The target is a bacterial cupin domain-containing protein.

Target sequence: MKYTHLNQQPTTKVSHNSAIDKQTMISSGQIDNLVYFSKACFPPGEIAAGHTHHDMTEVFFIDSGNGEFAINKQIIELTAGSCITIEPGDWHELRNTGDKPLKVTYFGLLTPVNC

Starting nanobody, numbered sequentially like the target: QVQLVESGGGLVQPGGSLRLSCAASGFNFAYYEMNWYRQVPGQGLEWVTSINTDGNTYYADSVKGRFTVSRDNPKSTVSLQMNSLKPEDTGVYYCMAQYGPLSDDEHWGQGTQVTVSS

The predicted pose of the binder on its target:
């Protein structure tokens, strides 16, 4: 059994955008194939710049707020309760398009590239 | 073991140039976003620049137009060309690897000293 609490986790900053706070509750190496399990808080108007992973699947769950996910050629509107899976190779950019904090819980899983 | 080793730091006069290099080993370099951070004397750790897996680059406002980041995936290296250096650029420069900006799978180098003084 493992126990952690969000309030005991150090807050770090998103590298491209220091206005966005993140906290990791489960780090790499603690659970097989889990790269991280984290929360982030996006102030209104903030963006985590778009990128692609080639060997990782990410799942984002919207805890509160409104925003959008630009995924490849699509825009997905986000509300509390939205759950988005980003597959290897998907270009994706998360945006707070609302006027309140966008809070998300997310994790990454190592996903083998096809042999 | 994962290793990141910075090099190319030194003493330079204001207006001068330096080129930093970071050699990576022990992980799939092409799958990681590479970052440069600096520790400025009397201040905290400051993000300087990033280059992601797609080759897109991002810069802090204080270095835009003066610094250029690049990567060479076959050689597992990331480089930072620093032009028009100012005394405010003085610090220890670290490279860092992560899967993406929201990822917490971070690998850090030991740093290389850059000193800009007359």
């Amino acid at each position: 059994m493992k126990y952690t609490h969000l309030n005991q986790q150090p807050t770090t900053k998103v590298s491209h955008n220091s206005a966005i706070d993140k906290q990791t509750m489960i780090s790499s190496g603690q659970i097989d194939n889990l790269v991280y399990f984290s929360k982030a808080c996006f102030p209104p108007g903030e963006i985590a710049a778009g990128h692609t992973h080639h060997d990782m699947t990410e799942v984002f769950f919207i805890d509160s707020g409104n925003g959008e996910f630009a995924i490849n050629k699509q825009i997905i509107e986000l509300t509390a309760g939205s759950c988005i899976t980003i597959e290897p190779g998907d270009w994706h950019e998360l945006r707070n398009t609302g006027d309140k904090p966008l809070k998300v819980t997310y994790f990454g899983l190592l996903t083998p590239v096809n042999c | 073991q994962v290793q990141l080793v910075e090099s190319g730091g030194g003493l330079v006069q204001p207006g001068g140039s330096l080129r930093l290099s970071c050699a990576a080993s022990g992980f799939n370099f092409a799958y990681y976003e590479m970052n440069w951070y600096r520790q400025v004397p009397g201040q905290g750790l400051e993000w300087v620049t990033s280059i992601n897996t797609d080759g897109n680059t991002y810069y802090a406002d204080s270095v835009k137009g003066r610094f250029t980041v690049s990567r060479d995936n076959p050689k597992s290296t990331v480089s930072l060309q620093m032009n028009s250096l100012k005394p405010e650029d003085t610090g220890v420069y670290y490279c860092m690897a992560q899967y993406g900006p929201l990822s917490d799978d971070e690998h850090w180098g030991q740093g290389t000293q850059v000193t800009v003084s007359s």

All structures and binding outcomes here are computed, not measured.

The first variant is N52S/Y99Q/E106T. The binder's N52 hydrogen-bonds to the backbone of target G50, Y99 packs against target V35, D55 and M56 and bonds to D55, and E106 forms a salt bridge with target K22. According to the structural model, the trio decreases binding. No reliable pose emerges, so the cost cannot be assigned to one edit.

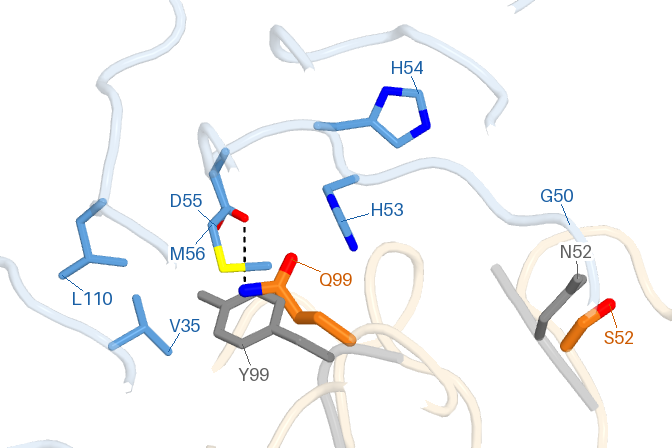
Y99Q and N52S near target V35, G50, D55 and M56, with old side chains gray, new ones orange and target residues blue. Dashes in these pictures mark polar contacts in a single prediction; the text goes by what most predictions agree on, which may be fewer bonds.

Y58D/D105S replaces a tyrosine lying against target H16 and A49 and an aspartate touching target V35. It would seem to leave affinity much lower. The pose is uncertain, but aspartate is plausibly a poor substitute for a ring's broad surface.

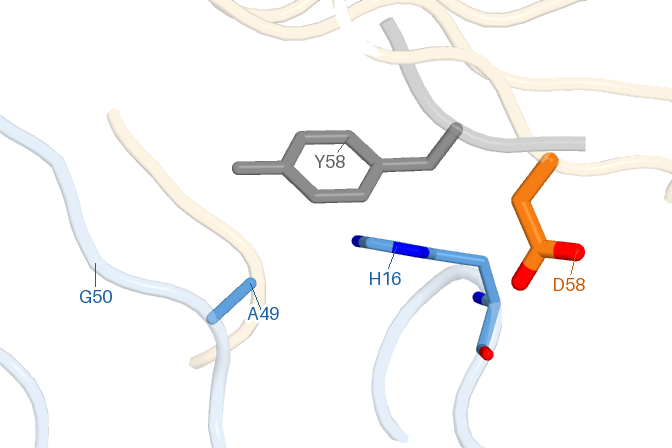
Y58D beside target H16, A49 and G50.

Y31P/N35V alters CDR1, where Y31 rests on target H54 and D55 and N35 grazes target S15. Computed against the incumbent, the outcome is negative for binding. The model cannot place this binder confidently, though proline may both forfeit the ring's packing and constrain the loop.

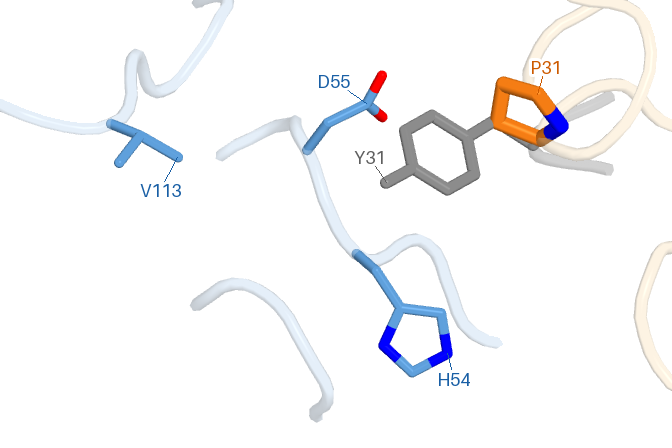
Y31P near target H54, D55 and V113.

P101S/S103K changes CDR3. P101 packs on target H16 and H51, S103 on target Y36, and both backbones bond to target K22. Predicted binding is judged far worse, with no dependable pose. Losing proline's rigidity or accommodating a long lysine could each be responsible.

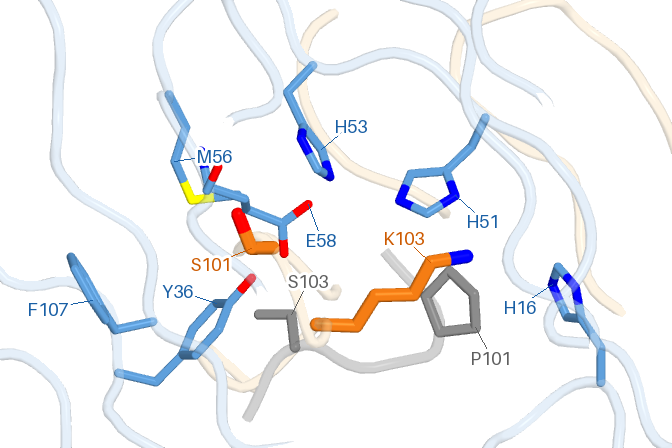
P101S and S103K, laid onto the earlier design's pose, near target H16, Y36, H51 and E58.

S50R/Y58F edits two CDR2 residues that touch target H16, with Y58 also reaching target A49. The pair is a major setback for modelled binding. No convincing complex forms. Y58F removes only a hydroxyl, so crowding by arginine is the likelier, though untested, explanation.

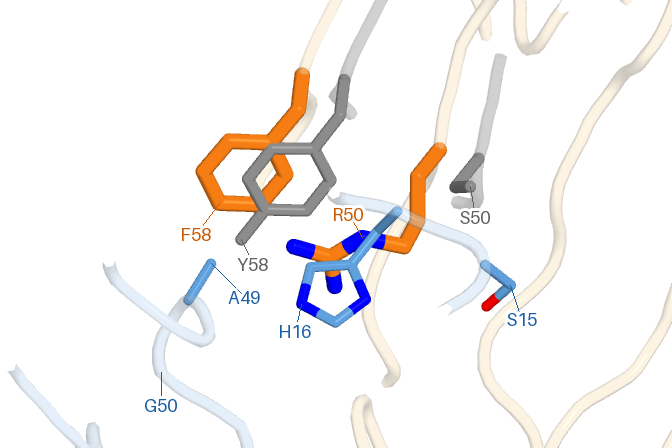
Y58F and S50R near target S15, H16 and A49.

In Y32R/E33F, the old tyrosine has no consistent target contact and the glutamate hydrogen-bonds to target H16. Where these edits are made, predicted affinity climbs, and the variant becomes the incumbent. R32 forms a salt bridge with target D55, F33 packs on target H16, and binder N35 gains a bond to target S15. Pairing the acid and covering the histidine apparently outweigh several lost contacts, including binder Y99's bond to D55.

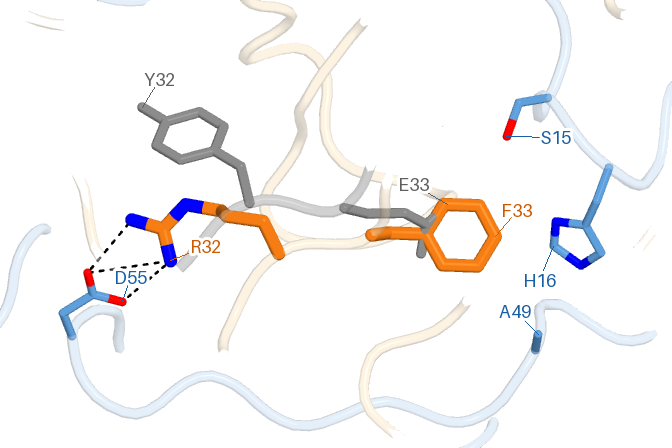
E33F and Y32R with target S15, H16, A49 and D55.

Next comes T53H/S103V/D104N. T53 skims target H51 and T52, S103 bonds to target K22 and Y36, and D104 pairs with K22 and bonds to target T24. The model has binding essentially unaffected, so the incumbent stays. The new histidine packs on target H51 and T52, valine still rests on Y36, and asparagine hydrogen-bonds to K22 and T24. Added packing may offset the lost polar interactions.

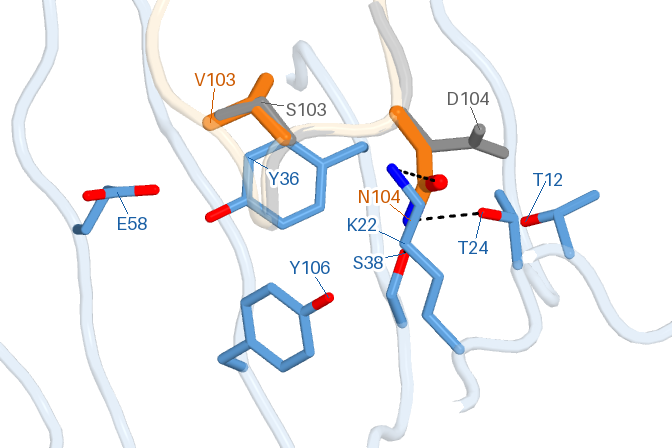
D104N and S103V near target K22, T24 and Y36.

F33L/S50R/L102F/S103T changes two residues by target H16, the serine bonded to target K22 and Y36, and L102, which nestles among target F42, A48, F60 and Y106. Computed affinity appears to end up far lower. There is no trustworthy pose, and with S50R present again, phenylalanine cannot be singled out.

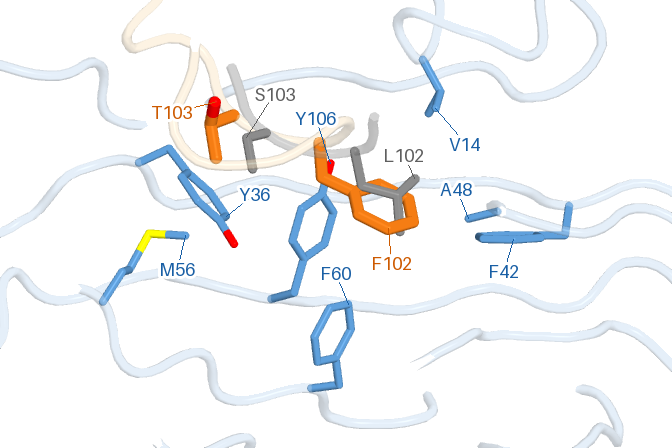
L102F and S103T among target Y36, F42, A48, F60 and Y106.

In N28T/D54E/Y99F/D105E, N28 starts out bonded to target D55 and D54 just brushes target W91. Y99 lies on target V35, H53, D55 and M56, and D105 on V35. The computed outcome is positive for binding, making this the incumbent. E54 bonds to target T52 and packs on W91, while E105 reaches target S28, suggesting that the longer acids bridge gaps. F99 keeps the packing except on D55, T28 makes no lasting contact, and binder F33 moves from target H16 to A49.

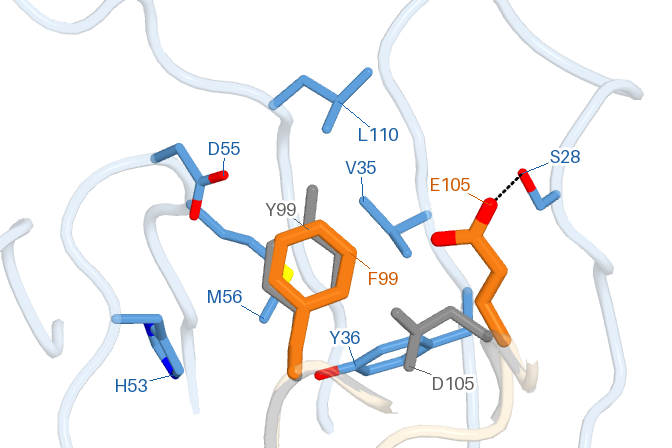
Y99F and D105E with target S28, V35, H53 and M56.

F99S/L102G/S103E replaces the ring on target V35, H53 and M56, the leucine in the target's F42/F60 pocket, and the serine at target Y36. Its predicted binding is judged much worse than the incumbent's. No firm pose results, probably because two hydrophobic anchors disappear together.

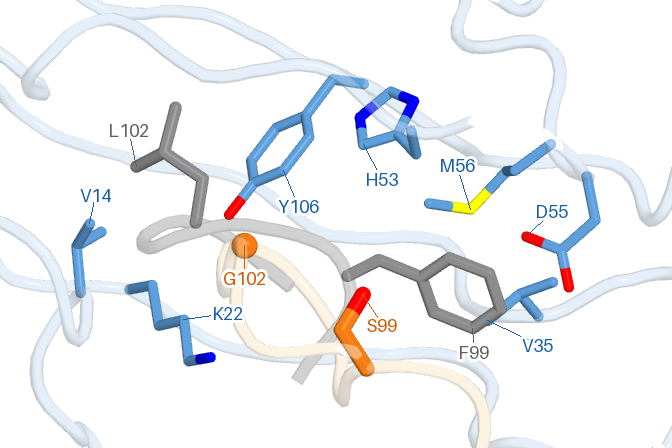
L102G and F99S near target V35, H53, M56 and Y106.

F99N/L102Y revisits the same ring and pocket leucine. In the model, it is a large setback for binding. N99 bonds to target D55 but packs only on M56. Y102 gains target V14 and H51 while losing F42. Asparagine likely covers too little surface, and a rigid, polar-tipped tyrosine may fit the pocket poorly.

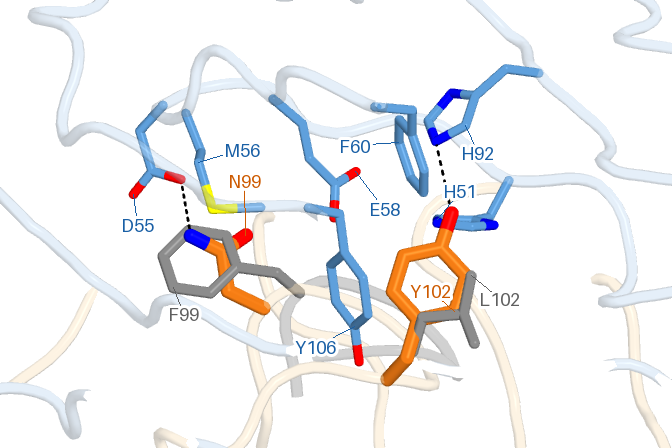
L102Y and F99N near target H51, D55, M56, F60 and Y106.

R32K/G100T/D104R edits the salt-bridge partners of target D55 and K22, plus a glycine lightly touching target H51. Expected affinity falls sharply. K32 keeps its bridge and T100 packs on H51. R104 contacts target T24 and S27, leaving K22 to binder E105. A positive charge near that lysine may be unwelcome, or threonine may strain the loop.

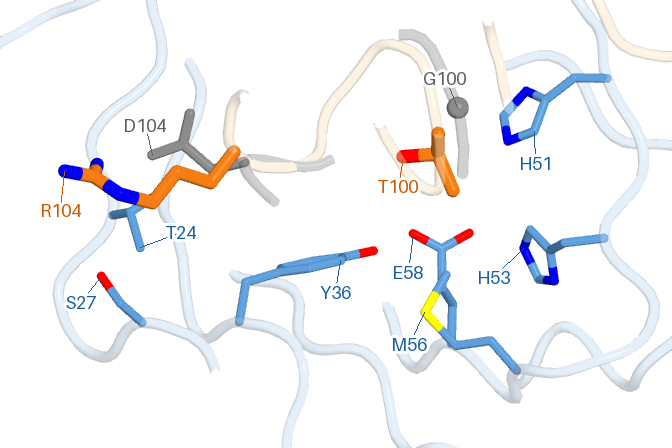
D104R and G100T near target T24, S27 and H51.

Y31N/F33E/N35Y replaces the rings on target H54, D55 and A49, and the asparagine bonded to target S15. According to the model, binding decreases greatly. The pose is unresolved, but CDR1 plausibly loses useful packing while gaining awkward bulk at 35.

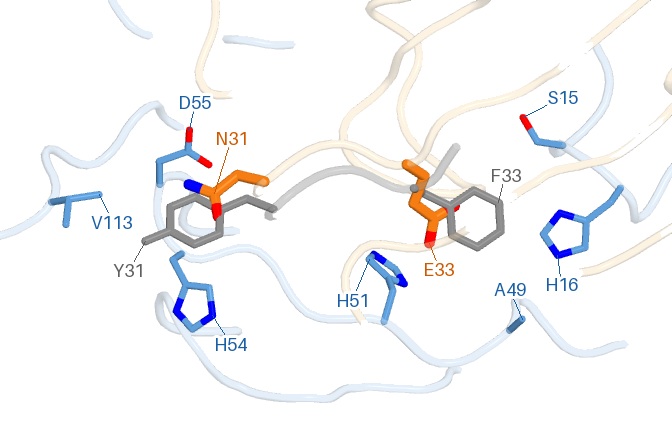
Y31N and F33E near target H16, A49, H54 and D55.

N35Y/F99E/G100Y/S103G changes residues touching, respectively, target S15, the V35/M56 patch, H51 and Y36. It would seem to leave affinity far lower, without a credible pose. Glutamate on a largely nonpolar patch near target D55 is one suspect, and tyrosines in place of small residues are another.

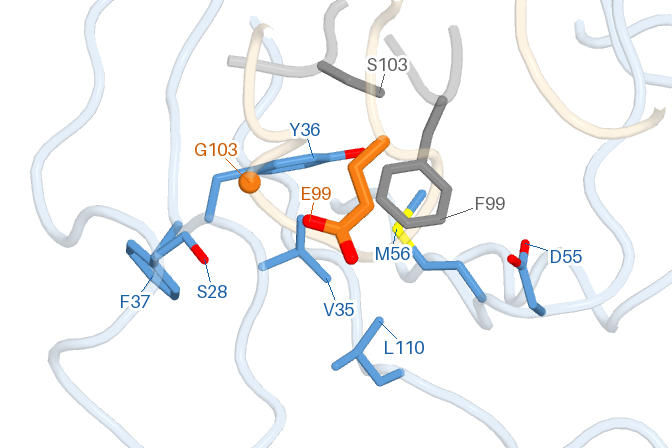
F99E and S103G, laid onto the earlier design's pose, near target V35, Y36, D55 and M56.

Y31M/F33I/T53D/F99Y alters the rings on target H54/D55, A49 and V35/H53/M56, along with a threonine bonded to the backbone of target T52. The computed outcome is strongly negative for binding. M31 adds target V113, I33 shifts to target H51, and Y99 loses H53. D53 merely packs on T52, and binder E54 and N35 lose their hydrogen bonds too. That loosened polar network may explain the drop.

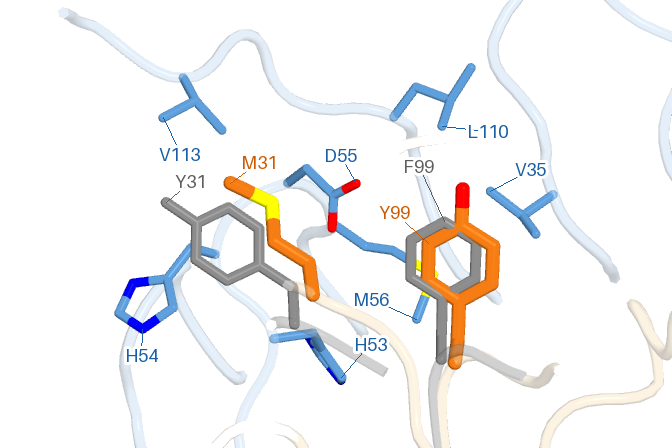
F99Y and Y31M near target V35, H54, D55, M56 and V113.

N56D/F99Y/L102M edits an asparagine with no regular target contact, the ring on target V35, H53 and M56, and the pocket leucine. Predicted binding is judged better, and this variant takes over as incumbent. D56 remains unengaged and Y99 keeps the same partners. M102 retains leucine's contacts and adds target V14 and L94, while binder P101 gains a backbone bond to target S15. Flexible methionine probably fills the pocket more fully, although no variant tests it alone.

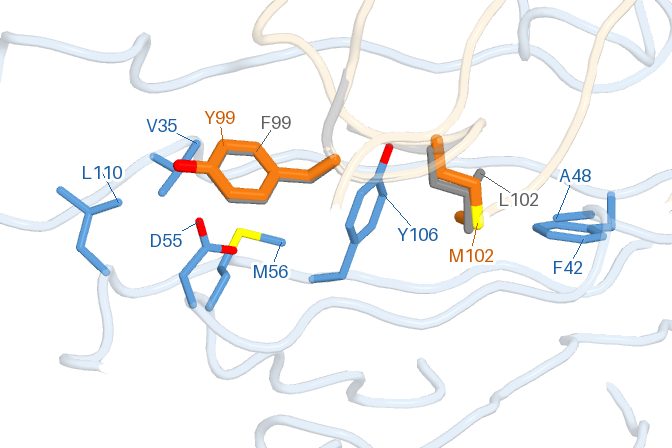
L102M and F99Y with target V35, F42, A48, M56 and Y106.

N52Y/E54Y replaces the asparagine bonded to target G50's backbone and the glutamate engaging target T52 and W91. The pair is a severe setback for modelled binding. Y52 bonds to target H16 and packs on H51, and Y54 rests on target T52 and H54. Both original hydrogen bonds vanish, as do those from binder N35 and T53, suggesting that the rings displace a well-matched polar edge.

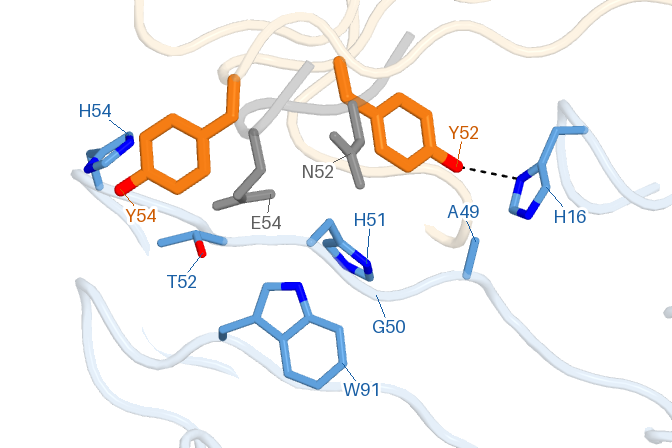
E54Y and N52Y near target H16, G50, H51, T52 and W91.

The best design is therefore the N56D/F99Y/L102M variant, which also carries N28T/Y32R/E33F/D54E/D105E. Its modelled interface is confident, and it is predicted to bind far better than the starting nanobody.

Final sequence: QVQLVESGGGLVQPGGSLRLSCAASGFTFAYRFMNWYRQVPGQGLEWVTSINTEGDTYYADSVKGRFTVSRDNPKSTVSLQMNSLKPEDTGVYYCMAQYGPMSDEEHWGQGTQVTVSS

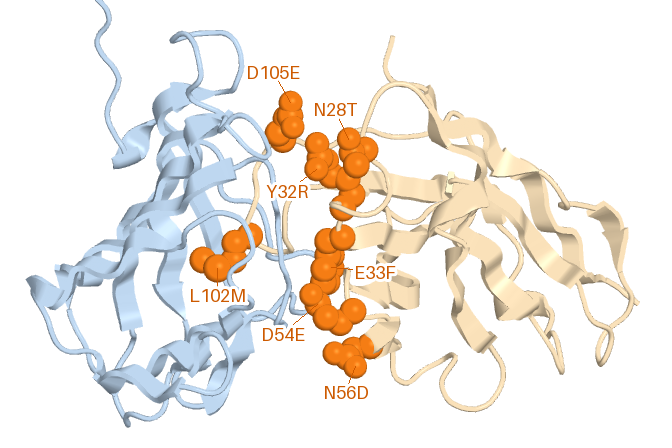
The final complex, with the target pale blue, the binder pale orange and side chains that differ from the start as orange spheres.

For this target, the predictions favor two hydrophobic anchors in CDR3: a flexible, nonpolar side chain at 102, with methionine in the best design, for the pocket around target F42, A48, F60 and Y106, and tyrosine or phenylalanine at 99 over target V35, H53 and M56. They also favor keeping binder P101 against target H16 and H51, and aspartate or asparagine at 104 by target K22 and T24.

Around those anchors, the favored binder has rings at 31, 33 and 58, arginine at 32 facing target D55, and N35 bonded to target S15. In CDR2, N52, T53 and E54 supply hydrogen bonds to target G50 and T52.

The predictions discourage small polar or acidic residues at 99, glycine or rings at 102, arginine at 50 or 104, and tyrosine at 35, 52, 54 or 100. Since every variant combines edits, these preferences for individual positions remain inferences.